# Mutating a nanobody against a Brachyspira PIN domain-containing protein

The target is a PIN domain-containing protein from Brachyspira.

Target sequence: MNNKLINVCCLPDTSAISCILSSQDNKLNIHEEERINSLRILKEEINDFVISALVIHELVLGLEEKYLKDDAFIIIMNYIKSYFNSLKIEPLGTKSLKKYREIYNENKFLNKDRAKHKVDALIISNASSYAELNADRYSDFWFLTEDKTMLKYKVNNLKIYSLSDAVKATGRLI

Starting nanobody, numbered sequentially: QVQLVESGGGLVQPGRSLRLSCAASGYTIRDKFSAWYRQAPGKQRELVASINLNDGAIYADSVKGRFTISRDNGKNTVYLQMNSLKPEDTAVYYCNVGFKSYWGQGTQVTVSS

Predicted starting complex, target first:
């Protein structure tokens, strides 16, 4: 009976979507296969995905280290735009920086790697700022991550899910 | 083991056409990244064209409108159709597949009177 897309905005971090780059390899391990399948299910149930420009930057850096530097940006942008039905790339703006201090300080003791925490807090602050500005458009905002430390973060306007938990929240089975 | 075999290069006059082929073995090209690069004498290797998921294609500005990248999944082969060739297109053309950066040996294209 239910053919409507769920009125949720999904905001994945790098760990949640890097598996789509792995899909270009001849072999995938079981974890990569599970993540790719979870993303496929989420794309069927959820129309709108918003990705931080910082996440795009991390994907580009990974490809640049492996391939040709100048081509990586174009390749990643073309691929990501083709992968999702409806995609917005959210730039880092001053509104994200306003939220950064609160989110960083409220969660800083969850991650002993301070350099990683600075970057993680910035990415999720970008998502939280988008959610605040778009609160009237969606029933909920799901931040998607496969990072075990990020799953413990508290951010009041985001639900923080692994891919498998997000699939469960749609009512689908993996 | 991944092997890429380029073919179809040669010497042609300006304004003519060539079709380059890259036959892949050990790697399935369906719905995956593939590209053609070229390197002219004394210059750095540059992206000429790429094809991605859902046949999304990118072209260098210097070849846009003249070159077409395509693939035949049944033959596991990537093509570069090169029309209206110019002397500036003279280079070794390389096939590249996958984000693991597998490369062919290259095929020479020379455009000269």
């Amino acid at each position: 009976m239910n053919n409507k897309l769920i009125n949720v905005c999904c905001l994945p971090d790098t760990s949640a979507i890097s598996c789509i780059l792995s899909s270009q390899d001849n072999k995938l391990n079981i974890h990569e296969e599970e993540r790719i399948n979870s993303l496929r299910i989420l794309k069927e149930e959820i129309n709108d995905f918003v990705i931080s420009a910082l996440v795009i930057h991390e994907l580009v850096l990974g490809l640049e280290e492996k391939y040709l530097k100048d081509d990586a940006f174009i390749i990643i942008m073309n691929y990501i735009k083709s992968y999702f039905n409806s995609l917005k790339i959210e730039p880092l703006g001053t509104k994200s920086l306003k939220k950064y201090r609160e989110i960083y300080n409220e969660n800083k003791f969850l991650n002993k790697d301070r350099a990683k925490h600075k970057v993680d807090a910035l990415i999720i602050s970008n998502a939280s700022s988008y959610a605040e500005l778009n609160a009237d458009r969606y029933s909920d905002f799901w931040f998607l991550t496969e990072d075990k430390t990020m799953l413990k973060y508290k951010v009041n306007n985001l639900k923080i899910y692994s891919l498998s938990d997000a699939v469960k929240a749609t009512g689908r089975l993996i | 083991q991944v092997q890429l075999v380029e073919s179809g290069g040669g010497l042609v006059q300006p304004g003519r056409s060539l079709r380059l082929s890259c036959a892949a073995s050990g790697y399935t090209i369906r719905d995956k990244f593939s590209a053609w690069y070229r390197q002219a004498p004394g210059k750095q290797r540059e992206l000429v064209a790429s094809i991605n998921l859902n046949d999304g294609a990118i072209y260098a500005d210097s070849v846009k409108g003249r070159f077409t990248i395509s693939r035949d999944n049944g033959k596991n082969t990537v093509y570069l159709q090169m029309n209206s060739l110019k002397p500036e297109d003279t280079a070794v053309y390389y096939c590249n597949v996958g984000f693991k950066s597998y490369w062919g040996q290259g095929t020479q294209v020379t455009v000269s009177s």

All structures and binding effects here are computed and would need experiments to confirm them.

## Phe33 to Pro

Basically, Phe33 to Pro pushes predicted binding downward. In the binder's CDR1 loop, Phe33 rests against target Ile75 and hydrogen-bonds through its backbone to target Gln24. The mutant cannot be placed reliably on the target, perhaps because proline constrains the backbone and lacks an amide hydrogen. The starting design remains the template.

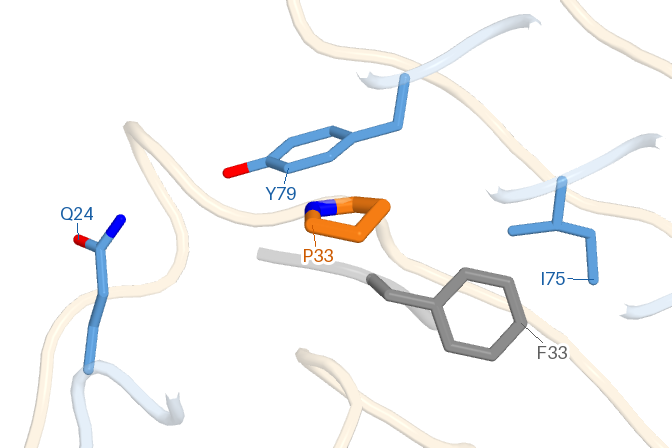
Phe33 to Pro, with the old side chain gray, the new one orange, and target Gln24, Ile75 and Tyr79 blue. The close-ups each come from a single predicted structure, whose polar contacts are dashed; the text follows the consensus of the predictions, so the two can differ.

## Phe33 to Asn

Against the target, Phe33 to Asn makes for a better predicted binder. The backbone bond to target Gln24 survives, while the side chain trades target Ile75 for Tyr79. The binder's framework Leu47 picks up Ile75, though CDR1 loses contacts with target Asn26. A smaller, polar residue may let the surfaces settle together differently. This mutant becomes the template.

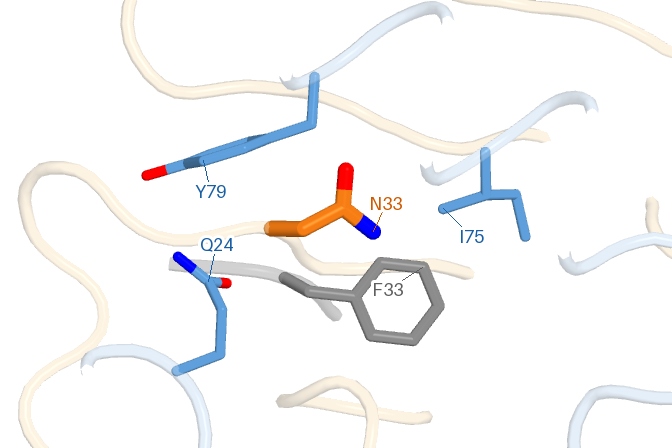
Phe33 to Asn beside target Gln24, Ile75 and Tyr79.

## Asp31 to Gln, Phe99 to Tyr and Ser101 to Thr

If Asp31 to Gln, Phe99 to Tyr and Ser101 to Thr are applied, predicted binding falls sharply. In the template, Asp31's backbone bonds to target Tyr79, and Ser101 grazes target Asp25 and Tyr67. Phe99, in CDR3, nestles among target Leu21, Gln24, Leu63, Ile75 and Tyr79. A hydroxyl could be costly in that largely oily patch, but with three changes and no trustworthy pose, the cause is unclear.

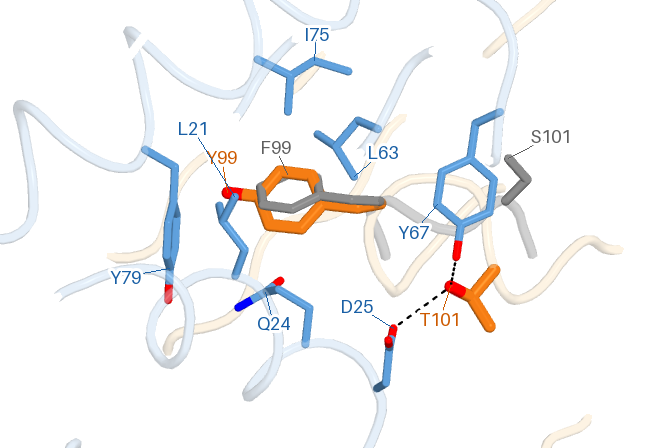
Phe99 to Tyr and Ser101 to Thr, with target residues including Leu21, Asp25 and Tyr67.

## Ile58 to Val, Phe99 to Thr and Lys100 to Asp

Carrying Ile58 to Val, Phe99 to Thr and Lys100 to Asp, the binder is expected to attach far less firmly. No convincing complex emerges. Valine shortens a side chain lying on target Ile74 and Asn78, threonine removes Phe99's ring, and aspartate puts negative charge where lysine met target Asp25. Lost packing and charge repulsion are both plausible causes.

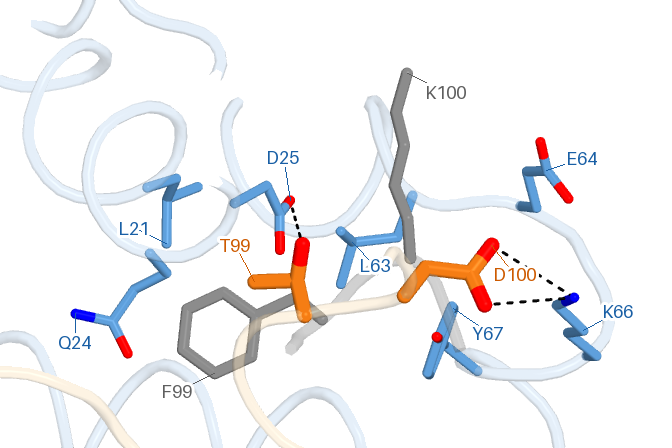
Phe99 to Thr and Lys100 to Asp, with target residues including Leu21, Asp25 and Leu63.

## Ser101 to Thr

Ser101 to Thr leaves predicted binding basically where it was. Serine only brushes target Asp25 and Tyr67, whereas threonine hydrogen-bonds to Asp25, and binder Tyr27 regains target Asn26. The new bond may merely replace bonds to water. The template keeps serine.

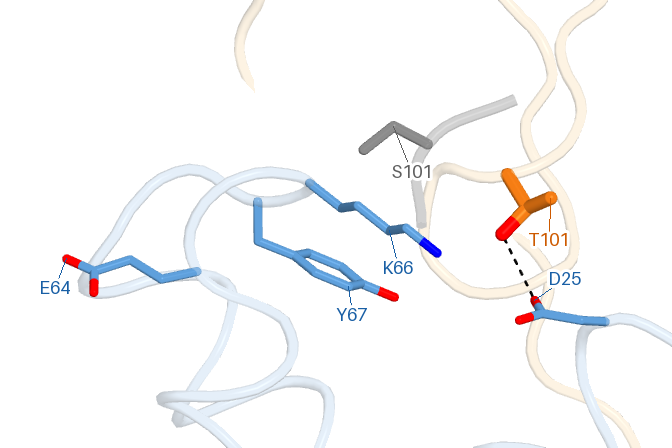
Ser101 to Thr near target Asp25, Glu64, Lys66 and Tyr67.

## Asn52 to Lys, Asn54 to Gln and Ile58 to Ala

Together, Asn52 to Lys, Asn54 to Gln and Ile58 to Ala make for a much worse predicted binder. These CDR2 residues line a target helix, both asparagines bonding to its Ser82 and Ile58 covering its Ile74 and Asn78. The mutant's placement is uncertain, but the longer side chains may overshoot their partner while alanine falls short.

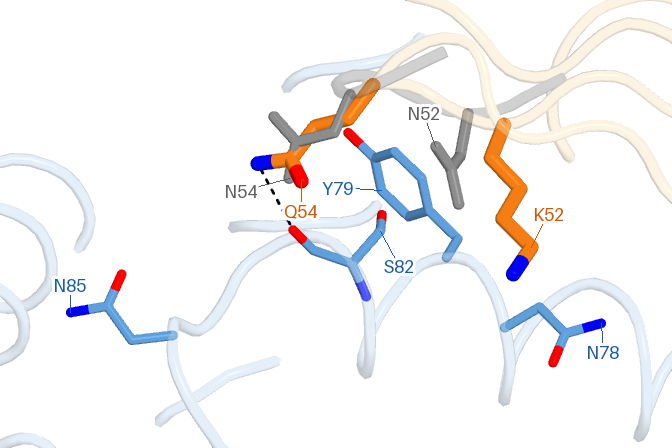
Asn52 to Lys and Asn54 to Gln beside target Asn78, Tyr79, Ser82 and Asn85.

## Phe99 to Leu

If Phe99 to Leu is applied, computed binding goes down. Leucine still reaches target Leu21 and Gln24 but gives up Leu63, Ile75, Tyr79 and a backbone bond to Asp25. A new bond from binder Ser101 to target Asp25 does not make up the difference. Being hydrophobic seems insufficient here without the breadth of the ring.

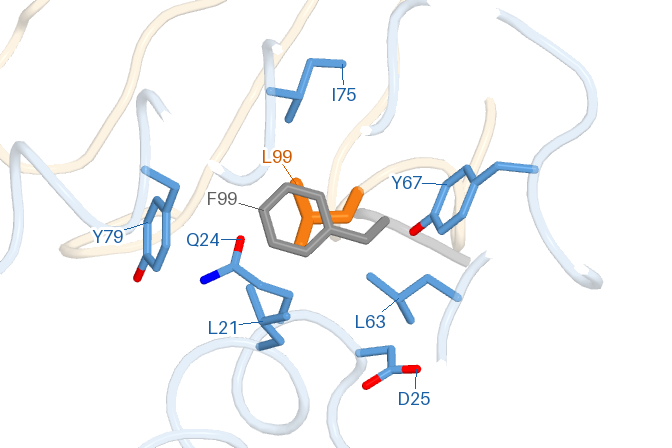
Phe99 to Leu among target residues including Leu21, Gln24, Leu63, Ile75 and Tyr79.

## Leu53 to Pro, Ile58 to Val and Lys100 to Thr

Carrying Leu53 to Pro, Ile58 to Val and Lys100 to Thr, the binder is predicted to attach more firmly. Pro53 keeps target Tyr79 but releases Tyr83, and Val58 still covers target Ile74 and Asn78. Position 100 leaves target Asp25 to lie against Lys66 and Tyr67, with a backbone bond to the latter. CDR1 also gains contacts with target Ser23 and Asn26. No single mutation can take the credit, and all three enter the template.

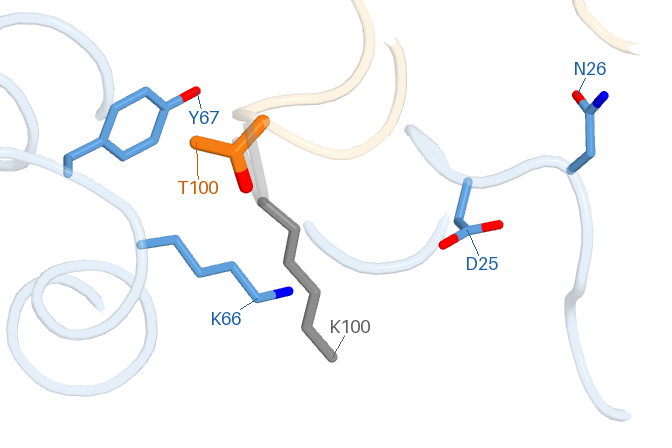
Lys100 to Thr with target Asp25, Asn26, Lys66 and Tyr67.

## Pro53 to Ile

Pro53 to Ile pushes modelled binding downward. Either residue touches target Tyr79, so the local contact explains little. Farther away, binder Gly26 and Tyr102 lose hydrogen bonds to target Asn26 and Asp25, respectively. Proline's rigidity may help position the wider interface.

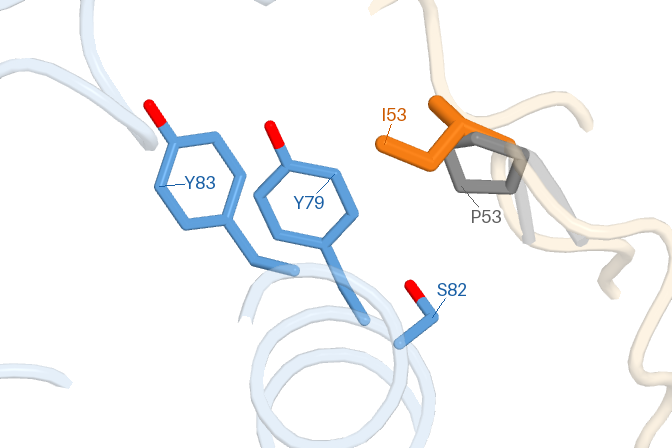
Pro53 to Ile beside target Tyr79, Ser82 and Tyr83.

## Pro53 to Thr, Val58 to Asn and Ser101 to Lys

Against the target, Pro53 to Thr, Val58 to Asn and Ser101 to Lys make for a far poorer predicted binder. They remove the rigid residue at target Tyr79, put a polar amide where valine met target Ile74, and add a long, charged side chain near target Asp25. With no dependable pose, their effects cannot be separated.

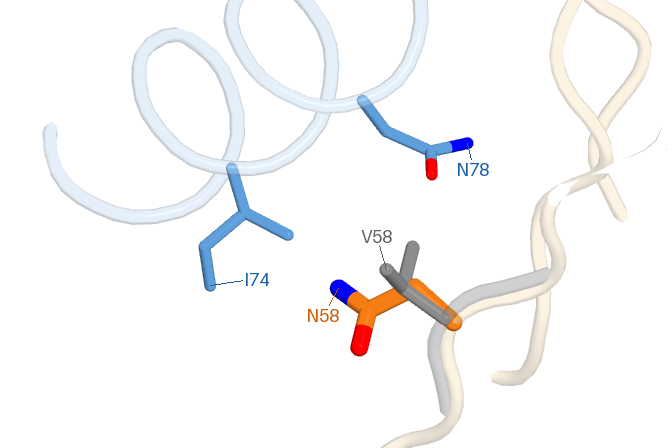
Val58 to Asn, overlaid on the template's pose, with target Ile74 and Asn78.

## Asn52 to Thr

If Asn52 to Thr is applied, binding is expected to drop. Asparagine hydrogen-bonds to both the backbone and side chain of target Asn78. Threonine stays against target Asn78 and Ser82 but bonds only to Ser82, and some contacts elsewhere fade. The amide's ability to donate and accept bonds at separate atoms probably suits this spot.

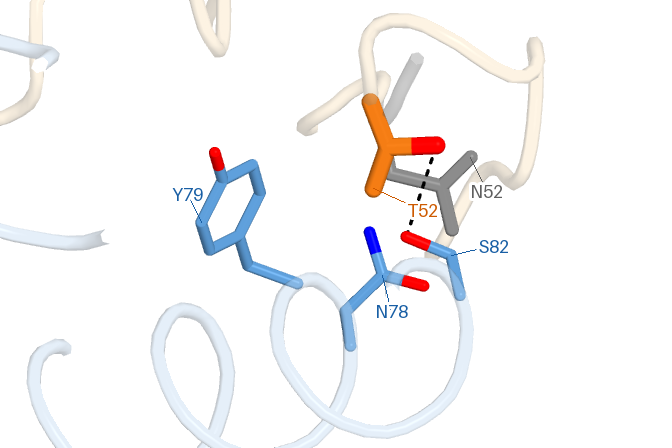
Asn52 to Thr with target Asn78, Tyr79 and Ser82.

## Asn52 to Leu

Carrying Asn52 to Leu, the binder is predicted to hold on much less firmly. Leucine is close to asparagine in size, but its side chain cannot hydrogen-bond to target Asn78, and no reliable arrangement is found. Polarity appears to matter here.

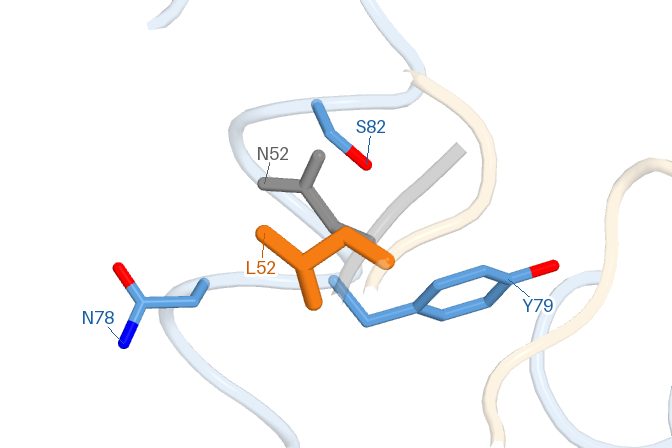
Asn52 to Leu with target Asn78, Tyr79 and Ser82.

## Asp31 to Pro

Basically, Asp31 to Pro sends predicted binding steeply downward. Aspartate only skims target Gln24 and Tyr79, and proline still skims Gln24. The clearer losses lie along CDR1, where Gly26 and Tyr27 no longer bond to target Asn26 and Gln24. Proline probably distorts the loop.

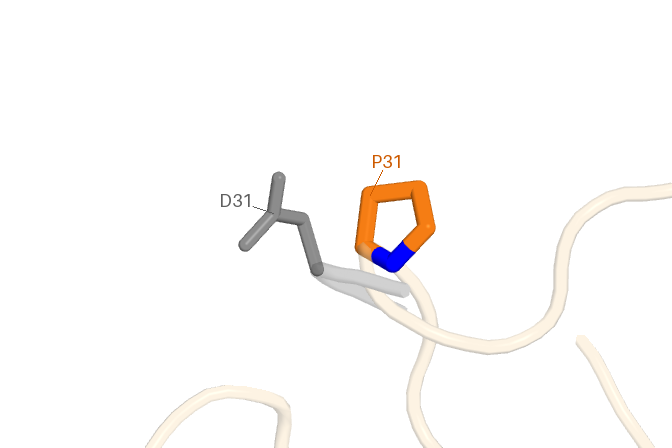
Asp31 to Pro, with the old binder laid onto the new pose and no target residue near enough to draw.

## Pro53 to Tyr

Pro53 to Tyr makes for a much worse binder in the predictions. Tyrosine keeps target Tyr79, adds Ser82 and Tyr83, and hydrogen-bonds to target Lys43, so its own contacts do not explain the drop. Binder Gly56 does lose its backbone bond to target Asn78, hinting that CDR2 shifts without its proline.

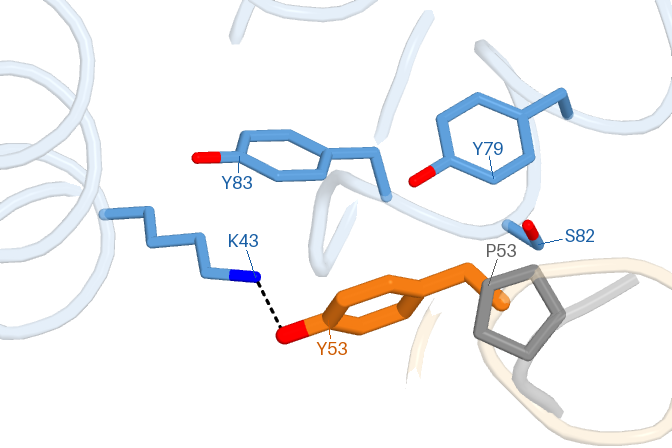
Pro53 to Tyr with target Lys43, Tyr79, Ser82 and Tyr83.

## Asn33 to Trp, Asn52 to Leu and Tyr102 to Thr

If Asn33 to Trp, Asn52 to Leu and Tyr102 to Thr are applied, computed binding goes down. Trp33 keeps the backbone bond to target Gln24 and reaches Ile75. However, Leu52 forfeits the bonds to target Asn78, and Thr102 those to target Asp25 and Asn26. The drop is milder than with Leu52 alone, possibly helped by a new bond from binder Tyr37 to target Asp71.

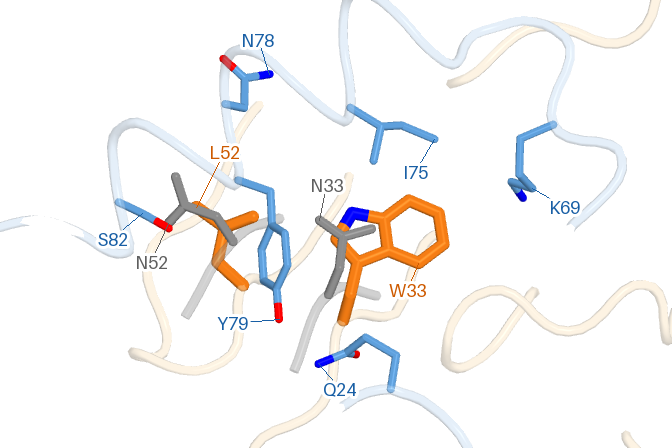
Asn52 to Leu and Asn33 to Trp, with target residues including Gln24, Ile75 and Asn78.

## Phe99 to Tyr

Carrying only Phe99 to Tyr, the binder is expected to attach far less firmly. One added hydroxyl leaves it without a credible pose. Phenylalanine's neighbors include target Leu21, Leu63 and Ile75, which likely offer that group neither room nor a bonding partner. This may also explain the earlier triple mutant containing Tyr99.

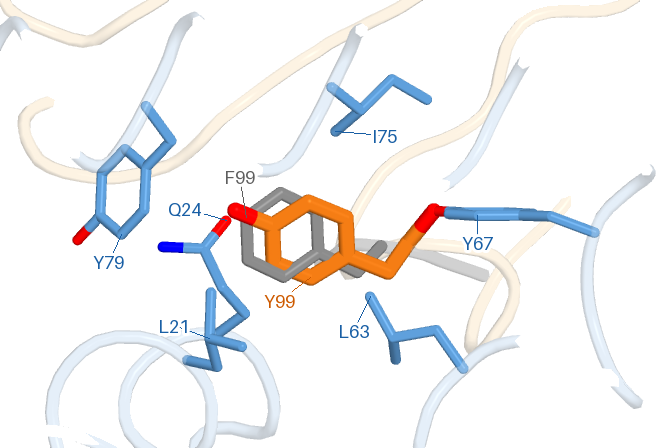
Phe99 to Tyr among target Leu21, Gln24, Leu63, Tyr67, Ile75 and Tyr79.

## Thr100 to Tyr

Thr100 to Tyr pushes predicted binding upward. The position gives up target Lys66 and its backbone bond to Tyr67, and now lies against target Leu63 and Tyr67, a surface that plausibly suits an aromatic ring. Binder Asp31 and Lys32 gain hydrogen bonds to target Gln24 and Ser23, while binder Gly26 loses its bond to target Asn26. The mutation is kept.

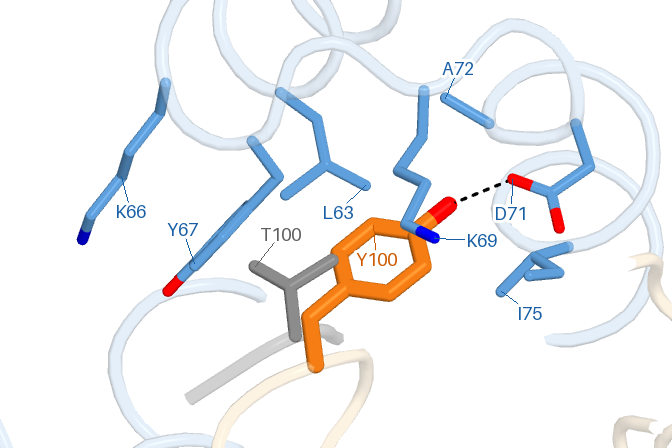
Thr100 to Tyr, with target residues including Leu63, Lys66 and Tyr67.

## The final design and what the target favors

The best design carries Phe33 to Asn, Leu53 to Pro, Ile58 to Val and Lys100 to Tyr. It is predicted to bind far better than the starting nanobody, with moderate confidence in the modelled interface.

Final sequence: QVQLVESGGGLVQPGRSLRLSCAASGYTIRDKNSAWYRQAPGKQRELVASINPNDGAVYADSVKGRFTISRDNGKNTVYLQMNSLKPEDTAVYYCNVGFYSYWGQGTQVTVSS

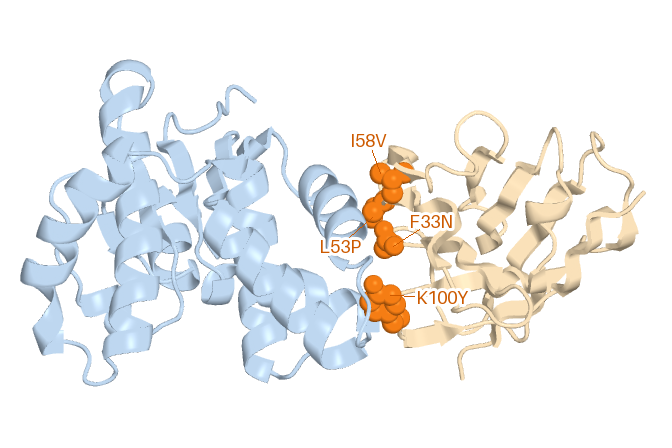
The final complex, with the target pale blue, the binder pale orange and the mutated side chains as orange spheres.

The predictions favor two aromatic residues in the binder's CDR3: phenylalanine at 99, against target Leu21, Gln24, Ile75 and Tyr79, and tyrosine at 100, against target Leu63 and Tyr67. In CDR2, they favor asparagine at 52 for hydrogen bonding to target Asn78, and compact, rigid proline at 53 against target Tyr79. Nonpolar valine fits at 58 beside target Ile74, though that position is never changed alone. In CDR1, they favor asparagine at 33 and a loop shape that preserves backbone hydrogen bonds around target Gln24.

They argue against shrinking Phe99 or giving it a hydroxyl, removing Asn52's amide, adding bulk at 53, and placing proline at 31 or 33.